Structural biologist: The target is a DUF5062 family protein from unclassified Shewanella, and the stretch modelled may be one domain of it. Its sequence: MKKNKHDAQLFKTAIKIGLAYALKRGYSLPEIPLSDPQKAEIIYRLLVQDKLIIALPQDKEDGPQIKHRLVVWISKQLPPEHPLLN
The binder is an 81-residue helical minibinder. The starting design: SDEDDDDDEDEDKWSRKFMIFIARFGNAVMSGGLDEFLAGMPEKQQRLIRANPRIFLRIYRKLQRNKRFRKVRREVERQAS

This is the structural model for those sequences.
Amino acid sequence: MKKNKHDAQLFKTAIKIGLAYALKRGYSLPEIPLSDPQKAEIIYRLLVQDKLIIALPQDKEDGPQIKHRLVVWISKQLPPEHPLLN
Amino acid sequence: SDEDDDDDEDEDKWSRKFMIFIARFGNAVMSGGLDEFLAGMPEKQQRLIRANPRIFLRIYRKLQRNKRFRKVRREVERQAS
């Protein structure tokens, strides 16, 4: 299995960086408390729209698969020496 | 029955402001008033909601199972009539 022992921390990092990216693209969250999975879905769609990641099949577009896509995406964005990459 | 609300232990994380927002969003979608609903928001927030309507609709449908949300929704609908 390709799970990283830091997957939870990578996911939170992906959300943080993904929301910063969204803001630069002209998108900000409404002032309501959204969960991390809800934020992840928003980020996921923007990254797909911008062709930075490849879309999941519609029948596999669920919370765990979206989380995995974001973790993979952020792993490629971080410098190779980043602690969360080992 | 009210025992069916045992899954409602998650209700305490849904603030009243959150429920009001989702109820107003759902009412606006169903009445065709989404543009007017969004017009009162900062433009970057409008863009996000327009780009992601399915997420907010899914939240609306999920909250419909919750008694507290249905009370909020009825109040929102009454105020909008």

Biochemist: How does that design sit on the target?

Structural biologist: Three of its helices make the contact. On helix 2, Phe18 and Phe21 lie against the target's Pro30, Ile32 and Pro33. Helix 4 follows the target loop from Gly26 to Pro30, using Lys44, Gln45, Arg47, Leu48 and Ile49. Helix 5 faces a target helix: Ile55 meets Glu41 and Ile42, Arg58 forms a salt bridge with Glu41, and Ile59 rests on Gln38. One awkward spot is binder Arg54, which sits near the target's Arg45, like charge facing like. Poses and outcomes alike are model predictions, so experiments could show different binding effects.

Biochemist: Take a variant with three mutations, p.Phe21Tyr, p.Leu48Ile and p.Ile55Val. Phe21 touches target Pro30 and Ile32, Leu48 covers Tyr27, Ser28, Leu29 and Ile42, and Ile55 meets Glu41 and Ile42. What do they do to the interaction?

Structural biologist: Together they are predicted to loosen it, so the starting design remains the current lead. Tyr21 keeps both of its neighbours, but Ile48 retains only Tyr27 and Ile42, and Val55 exchanges Ile42 for Gln38. The thinner nonpolar contact at 48 and 55 may be the reason, though the three changes can't be separated.

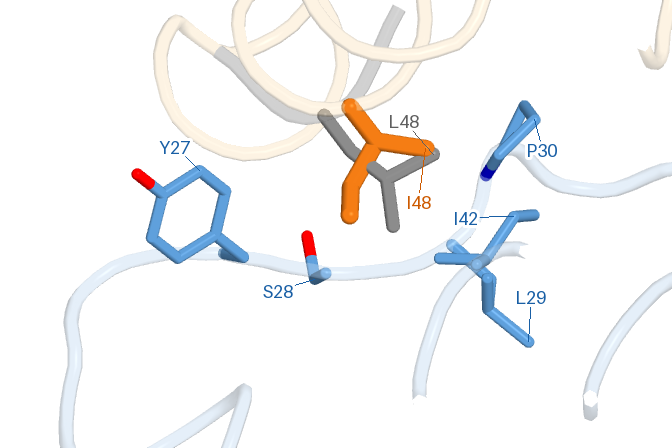
Close-up of p.Leu48Ile near target residues Tyr27, Ser28, Leu29, Pro30 and Ile42, with the old side chain in gray, the new one in orange and the target in blue. Throughout, dashed lines are the polar contacts of just the one model drawn; a bond that most other predictions lack is treated as absent in the text.

Biochemist: Next, p.Lys44Gln, p.Arg47Gln and p.Arg58His. Lys44 lies along Gly26, Tyr27 and Ser28 and shares a backbone-to-backbone hydrogen bond with Ser28. Arg47 hydrogen-bonds to the backbone of Gly26 and covers Tyr27, and Arg58 is the salt-bridge partner of Glu41. Stronger binder, weaker binder or no change?

Structural biologist: Weaker binder, by a large predicted margin, and the lead stays put. The model can't place this variant on the target with any confidence, so there are no new contacts to read. Two full positive charges go, and histidine is at best partly charged, so losing the pairing with Glu41 may contribute. Which mutation matters most is left open.

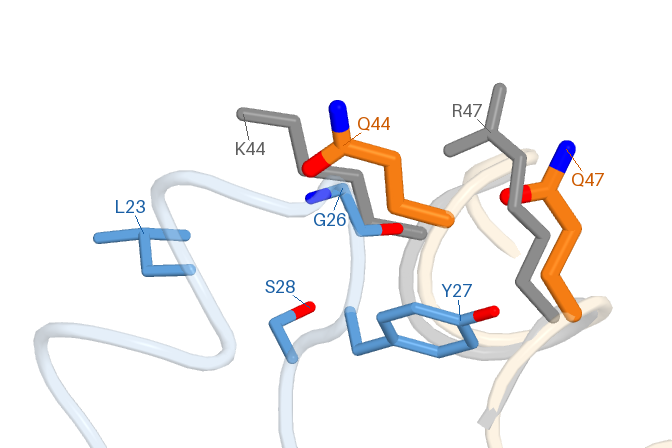
Close-up of p.Lys44Gln and p.Arg47Gln, with the variant laid onto the earlier design's pose near target residues Leu23, Gly26, Tyr27 and Ser28.

Biochemist: Now p.Phe21Pro, p.Gln45His and p.Arg47Lys. Phe21 and Arg47 have the contacts already described, while Gln45 touches Ser28, Leu29 and Pro30 and hydrogen-bonds to the backbone of Leu29. True or false: this variant binds less tightly than the current lead?

Structural biologist: True, and the predicted loss is large, so it isn't carried forward. Helix 4 actually stays engaged: His45 bonds to the backbones of Ser28 and Leu29, and Lys47 bonds to the backbone of Arg25 while still covering Gly26 and Tyr27. On helix 2, Pro21 has no lasting contact and Phe18 loses Ile32. Proline tends to disrupt helices, which makes it a suspect, but the bundle doesn't prove it.

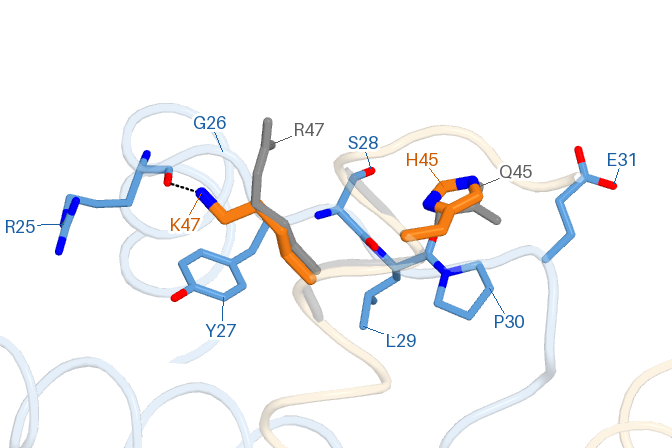
Close-up of p.Gln45His and p.Arg47Lys near target residues Arg25, Gly26, Tyr27, Ser28, Leu29, Pro30 and Glu31.

Biochemist: Then p.Arg47His by itself, in the middle of helix 4, where arginine holds the Gly26 backbone and covers Tyr27. Does it help or harm?

Structural biologist: It harms, and badly, according to the prediction; the lead is unchanged. No trustworthy placement of the variant emerges. With only one mutation, the loss can be assigned to this position. Histidine is shorter and mostly uncharged at neutral pH, so it probably can't replace arginine's long, charged reach.

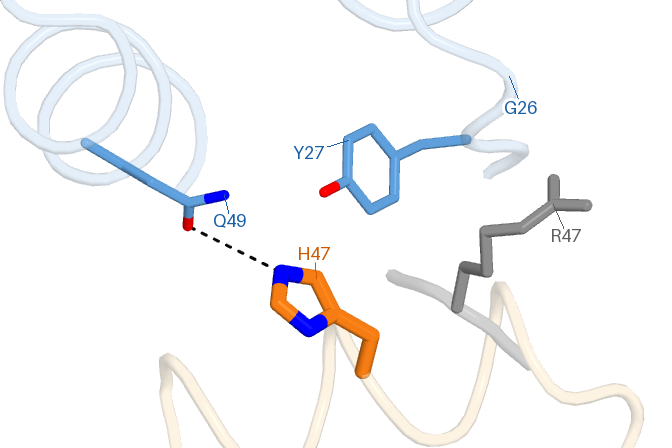
Close-up of p.Arg47His near target residues Gly26, Tyr27 and Gln49.

Biochemist: What about p.Lys44Gly alone? That strips away the side chain lying along Gly26, Tyr27 and Ser28. How does affinity respond?

Structural biologist: Predicted affinity increases, a clear gain, and p.Lys44Gly is carried forward in the new current lead. Gly44 keeps the backbone hydrogen bond to Ser28, and the backbone of Gln45 now bonds to Ser28 as well. A plausible reading is that the backbone matters more here than the lysine side chain.

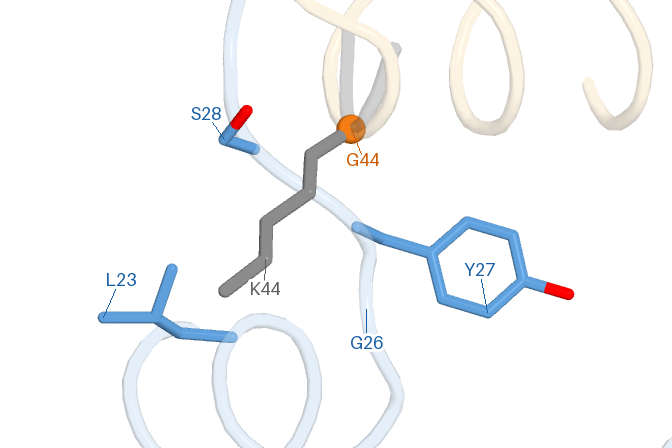
Close-up of p.Lys44Gly near target residues Leu23, Gly26, Tyr27 and Ser28.

Biochemist: Next door is p.Gln45Asp. In this lead, Gln45 bonds to Ser28 through its backbone and to the Leu29 backbone through its side chain, and it touches Ser28, Leu29 and Pro30. What does aspartate do to the interaction?

Structural biologist: It is predicted to loosen it severely, so Gln45 stays. The model finds no dependable pose for the variant. Aspartate is shorter and negatively charged, and a charge with no evident partner beside Leu29 and Pro30 is a likely liability.

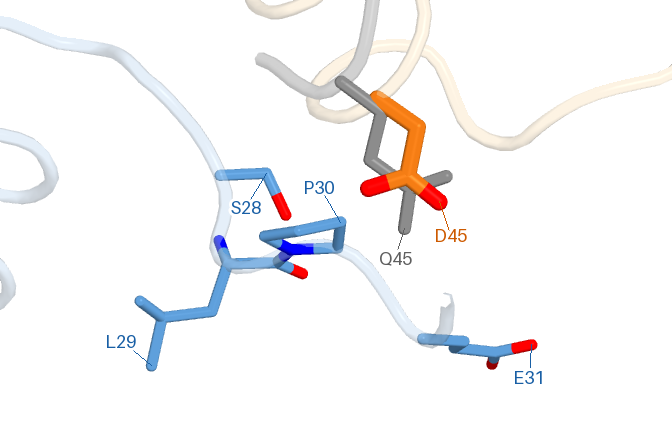
Close-up of p.Gln45Asp near target residues Ser28, Leu29, Pro30 and Glu31.

Biochemist: Another triple: p.Phe18Ala, p.Leu48Thr and p.Ala51Leu. Phe18 touches Ile32 and Pro33, Leu48 covers Tyr27, Ser28, Leu29 and Ile42, and Ala51, near the end of helix 4, only grazes Tyr27. Which bin does it go in?

Structural biologist: Stronger binder, by a plain predicted margin. All three mutations join p.Lys44Gly in the current lead. Ala18 still meets Ile32, while Lys13 and Trp14 move in on Pro33, with Trp14 also reaching Ile32. Thr48 hydrogen-bonds to the Ser28 backbone and keeps Ile42. Leu51 now covers Tyr27, Arg45, Leu46 and Gln49. Gln45 gives up its side-chain bond to Leu29. The larger nonpolar surface at 51 may help, but credit belongs to the set.

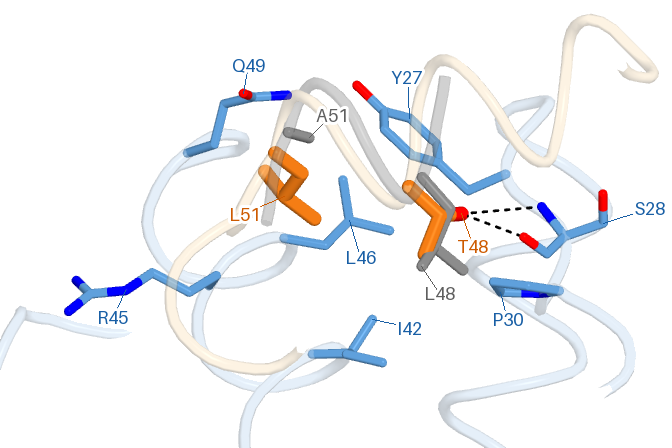
Close-up of p.Leu48Thr and p.Ala51Leu near target residues Tyr27, Ser28, Pro30, Ile42, Arg45, Leu46 and Gln49.

Biochemist: Now p.Lys17Arg, p.Leu51Tyr and p.Ile55Met. Lys17 has no lasting target contact, Leu51 has the four neighbours just listed, and Ile55 touches Gln38, Glu41 and Ile42. True or false: the variant binds less tightly than the lead?

Structural biologist: False; predicted binding is roughly equal, and the lead is kept. Tyr51 swaps the contacts with Tyr27 and Leu46 for hydrogen bonding with Arg45 and Gln49. Met55 keeps all three neighbours, and Arg17 still touches nothing. Polar gains may be offsetting nonpolar losses at 51.

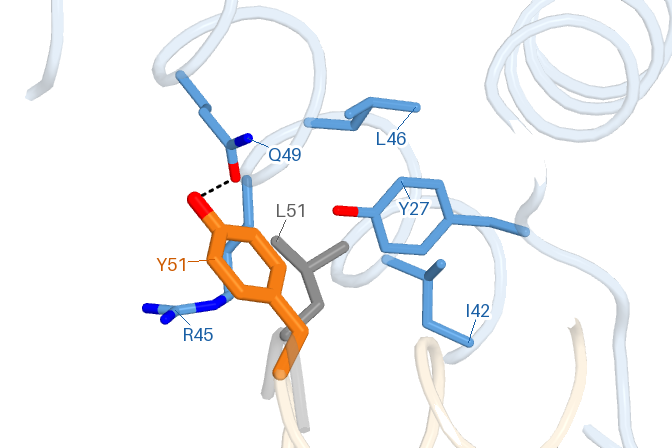
Close-up of p.Leu51Tyr near target residues Tyr27, Ile42, Arg45, Leu46 and Gln49.

Biochemist: p.Trp14Phe, then. Trp14 sits in the loop before helix 2, against Ile32 and Pro33. Help or harm?

Structural biologist: Neither, really, as far as the prediction goes, and Trp14 stays. Phe14 keeps Pro33 but gives up Ile32. Elsewhere, Asn52 gains a hydrogen bond to Glu41 and Ile59 loses Gln38. A smaller aromatic ring seems sufficient against the proline.

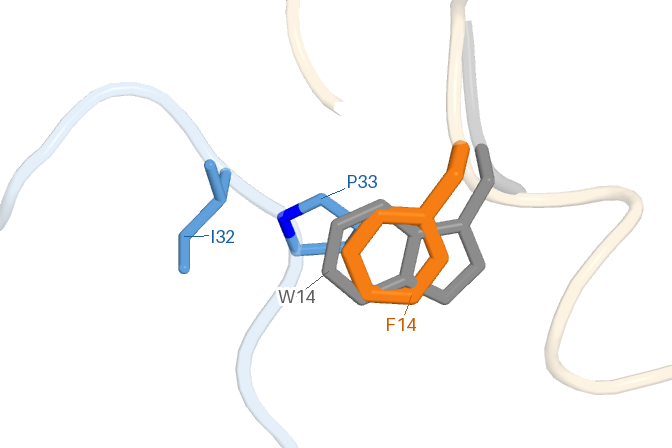
Close-up of p.Trp14Phe near target residues Ile32 and Pro33.

Biochemist: Consider p.Ile22Tyr, p.Ile55Val and p.Phe56Trp. Ile22 touches Ile32, Ile55 touches Gln38, Glu41 and Ile42, and Phe56 touches Pro30 and Ile32. What is the effect on affinity?

Structural biologist: Predicted affinity decreases, so none of these is kept. Tyr22 holds Ile32, Val55 drops Gln38, and Trp56 reaches Pro30, Leu34 and Ile42 but not Ile32. Meanwhile Lys13 and Trp14 lose their contacts with the target's Ile32 and Pro33 edge. Added bulk may have shifted the fit there, though no single mutation can be blamed.

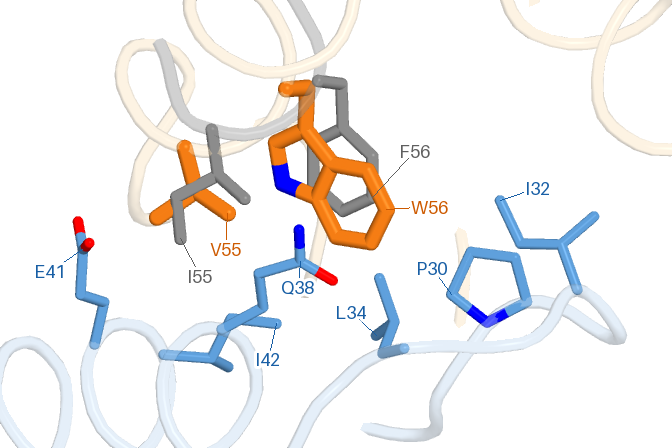
Close-up of p.Phe56Trp and p.Ile55Val near target residues Pro30, Ile32, Leu34, Gln38, Glu41 and Ile42.

Biochemist: Back on helix 2, p.Phe21Leu by itself, where phenylalanine meets Pro30 and Ile32. What does it do to the interaction?

Structural biologist: Nothing notable; the interaction is predicted to hold, and the lead keeps Phe21. Leu21 still meets Ile32 but not Pro30. It is still nonpolar, which may be what counts here.

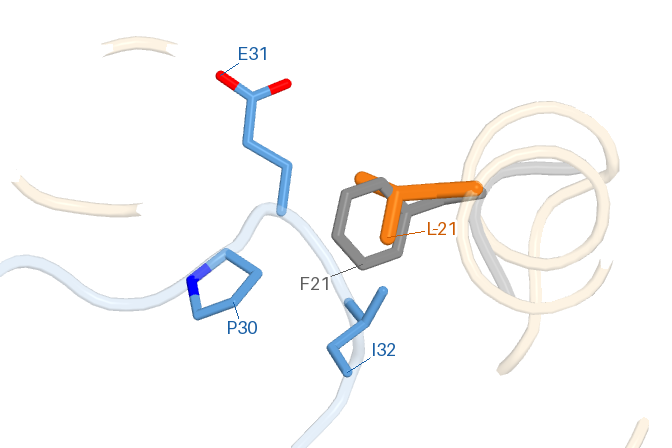
Close-up of p.Phe21Leu near target residues Pro30, Glu31 and Ile32.

Biochemist: And p.Glu3Gln, in the loose, acidic start of the chain, where Glu3 has no steady contact?

Structural biologist: No change, by prediction, and the lead stands. Gln3 has no steady contact either, so removing one negative charge there appears to matter little.

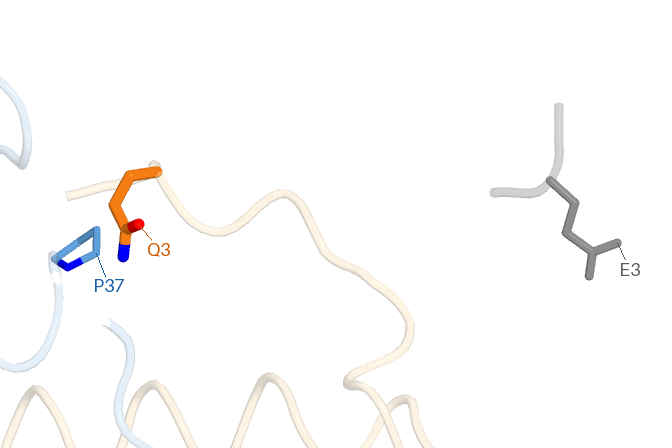
Close-up of p.Glu3Gln near target residue Pro37, with the old binder laid onto the new pose.

Biochemist: Position 45 again, with p.Gln45Tyr. Gln45 now has its backbone bond to Ser28 and touches Leu29 and Pro30. True or false: tyrosine binds less tightly?

Structural biologist: False; the two are predicted to be about equal, so glutamine stays. Tyr45 keeps the backbone bond and both neighbours, and adds contact with Ser28. Unlike aspartate, it is uncharged, and its ring suits a nonpolar stretch.

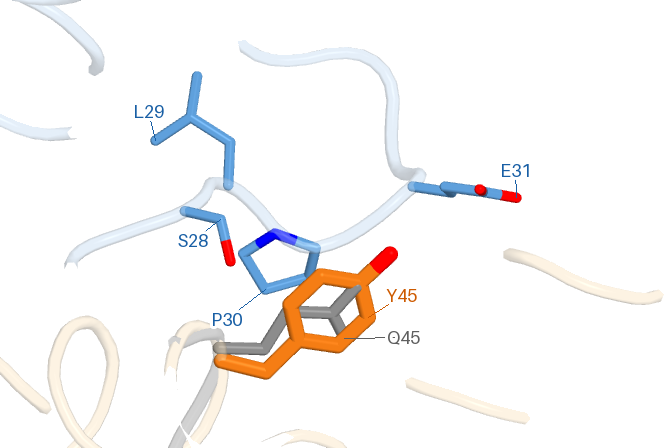
Close-up of p.Gln45Tyr near target residues Ser28, Leu29, Pro30 and Glu31.

Biochemist: Now p.Gln45Thr, p.Arg47Ile and p.Ile55Val together. Arg47 still holds the Gly26 backbone and covers Tyr27; the contacts of Gln45 and Ile55 are as before. Help or harm?

Structural biologist: Harm, and a great deal of it, in the model's estimate; the lead is untouched. The variant has no reliable pose. Isoleucine can't supply arginine's charge or hydrogen bonding, which fits the result for p.Arg47His, but the other two mutations may contribute.

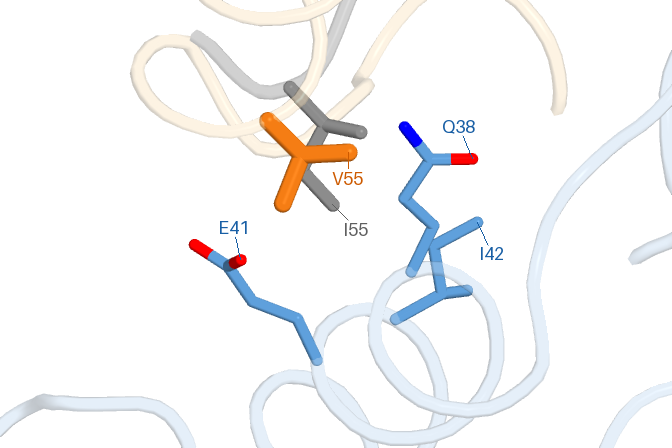
Close-up of p.Ile55Val, with the variant laid onto the earlier design's pose near target residues Gln38, Glu41 and Ile42.

Biochemist: p.Phe21Asp puts an acid where Phe21 meets Pro30 and Ile32. What happens to affinity?

Structural biologist: Predicted affinity decreases, plainly, and Phe21 remains. Asp21 does little more than brush Glu31, Ala18 loses Ile32, and Arg54 again comes close to the target's Arg45. A negative charge suits neither the nonpolar patch nor a neighbouring glutamate.

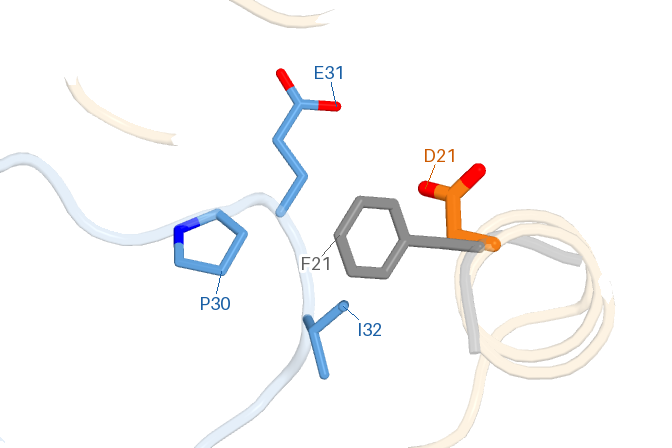
Close-up of p.Phe21Asp near target residues Pro30, Glu31 and Ile32.

Biochemist: And p.Ile59Phe, on helix 5, where isoleucine rests on Gln38?

Structural biologist: It is predicted to loosen the interaction, so Ile59 is retained. Oddly, Phe59 touches more of the target, reaching Ile32 and Leu34 as well as Gln38, and Asn52 gains a hydrogen bond to Glu41. The contacts don't explain the loss.

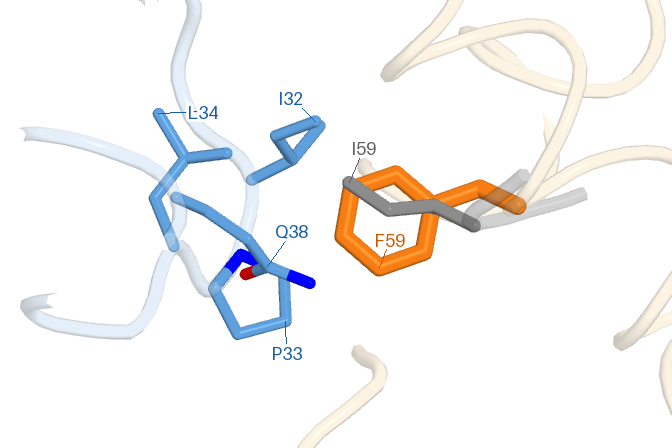
Close-up of p.Ile59Phe near target residues Ile32, Pro33, Leu34 and Gln38.

Biochemist: So where does that leave the best design?

Structural biologist: It is the start plus p.Lys44Gly, p.Phe18Ala, p.Leu48Thr and p.Ala51Leu, and it is predicted to bind far better than the start. The final sequence: SDEDDDDDEDEDKWSRKAMIFIARFGNAVMSGGLDEFLAGMPEGQQRTIRLNPRIFLRIYRKLQRNKRFRKVRREVERQAS

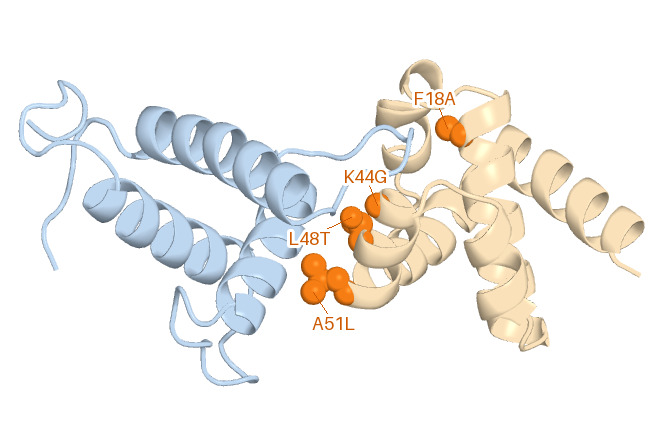
The whole final complex, with the target in pale blue, the binder in pale orange and the side chains that differ from the start as orange spheres.

Biochemist: What does this target want from a binder, then?

Structural biologist: The predictions favor a helix laid along the target's Gly26 to Pro30 loop, anchored by arginine at binder position 47. Histidine there is costly on its own, and the variants with glutamine, lysine or isoleucine also fare badly, though always alongside other mutations. Position 44 does well as glycine, with its backbone bonded to Ser28. Position 45 accepts glutamine or tyrosine, but not aspartate.

Against the target's Pro30, Ile32 and Pro33, the predictions favor nonpolar side chains. Phenylalanine and leucine perform alike at 21, whereas aspartate costs binding; tryptophan and phenylalanine are interchangeable at 14. Alanine at 18, threonine at 48 and leucine at 51 arrive as a successful set, so their separate worth is unknown.

Facing the target's Gln38, Glu41 and Ile42, isoleucine is the safe choice at 55 and 59. Phenylalanine at 59 is predicted to hurt, while valine at 55 appears only in losing combinations and so remains unproven. Arg58 is worth keeping for its salt bridge with Glu41, although its loss is never tested alone. Above all, avoid placing acids on the nonpolar patch, and don't assume that more contacts mean tighter predicted binding.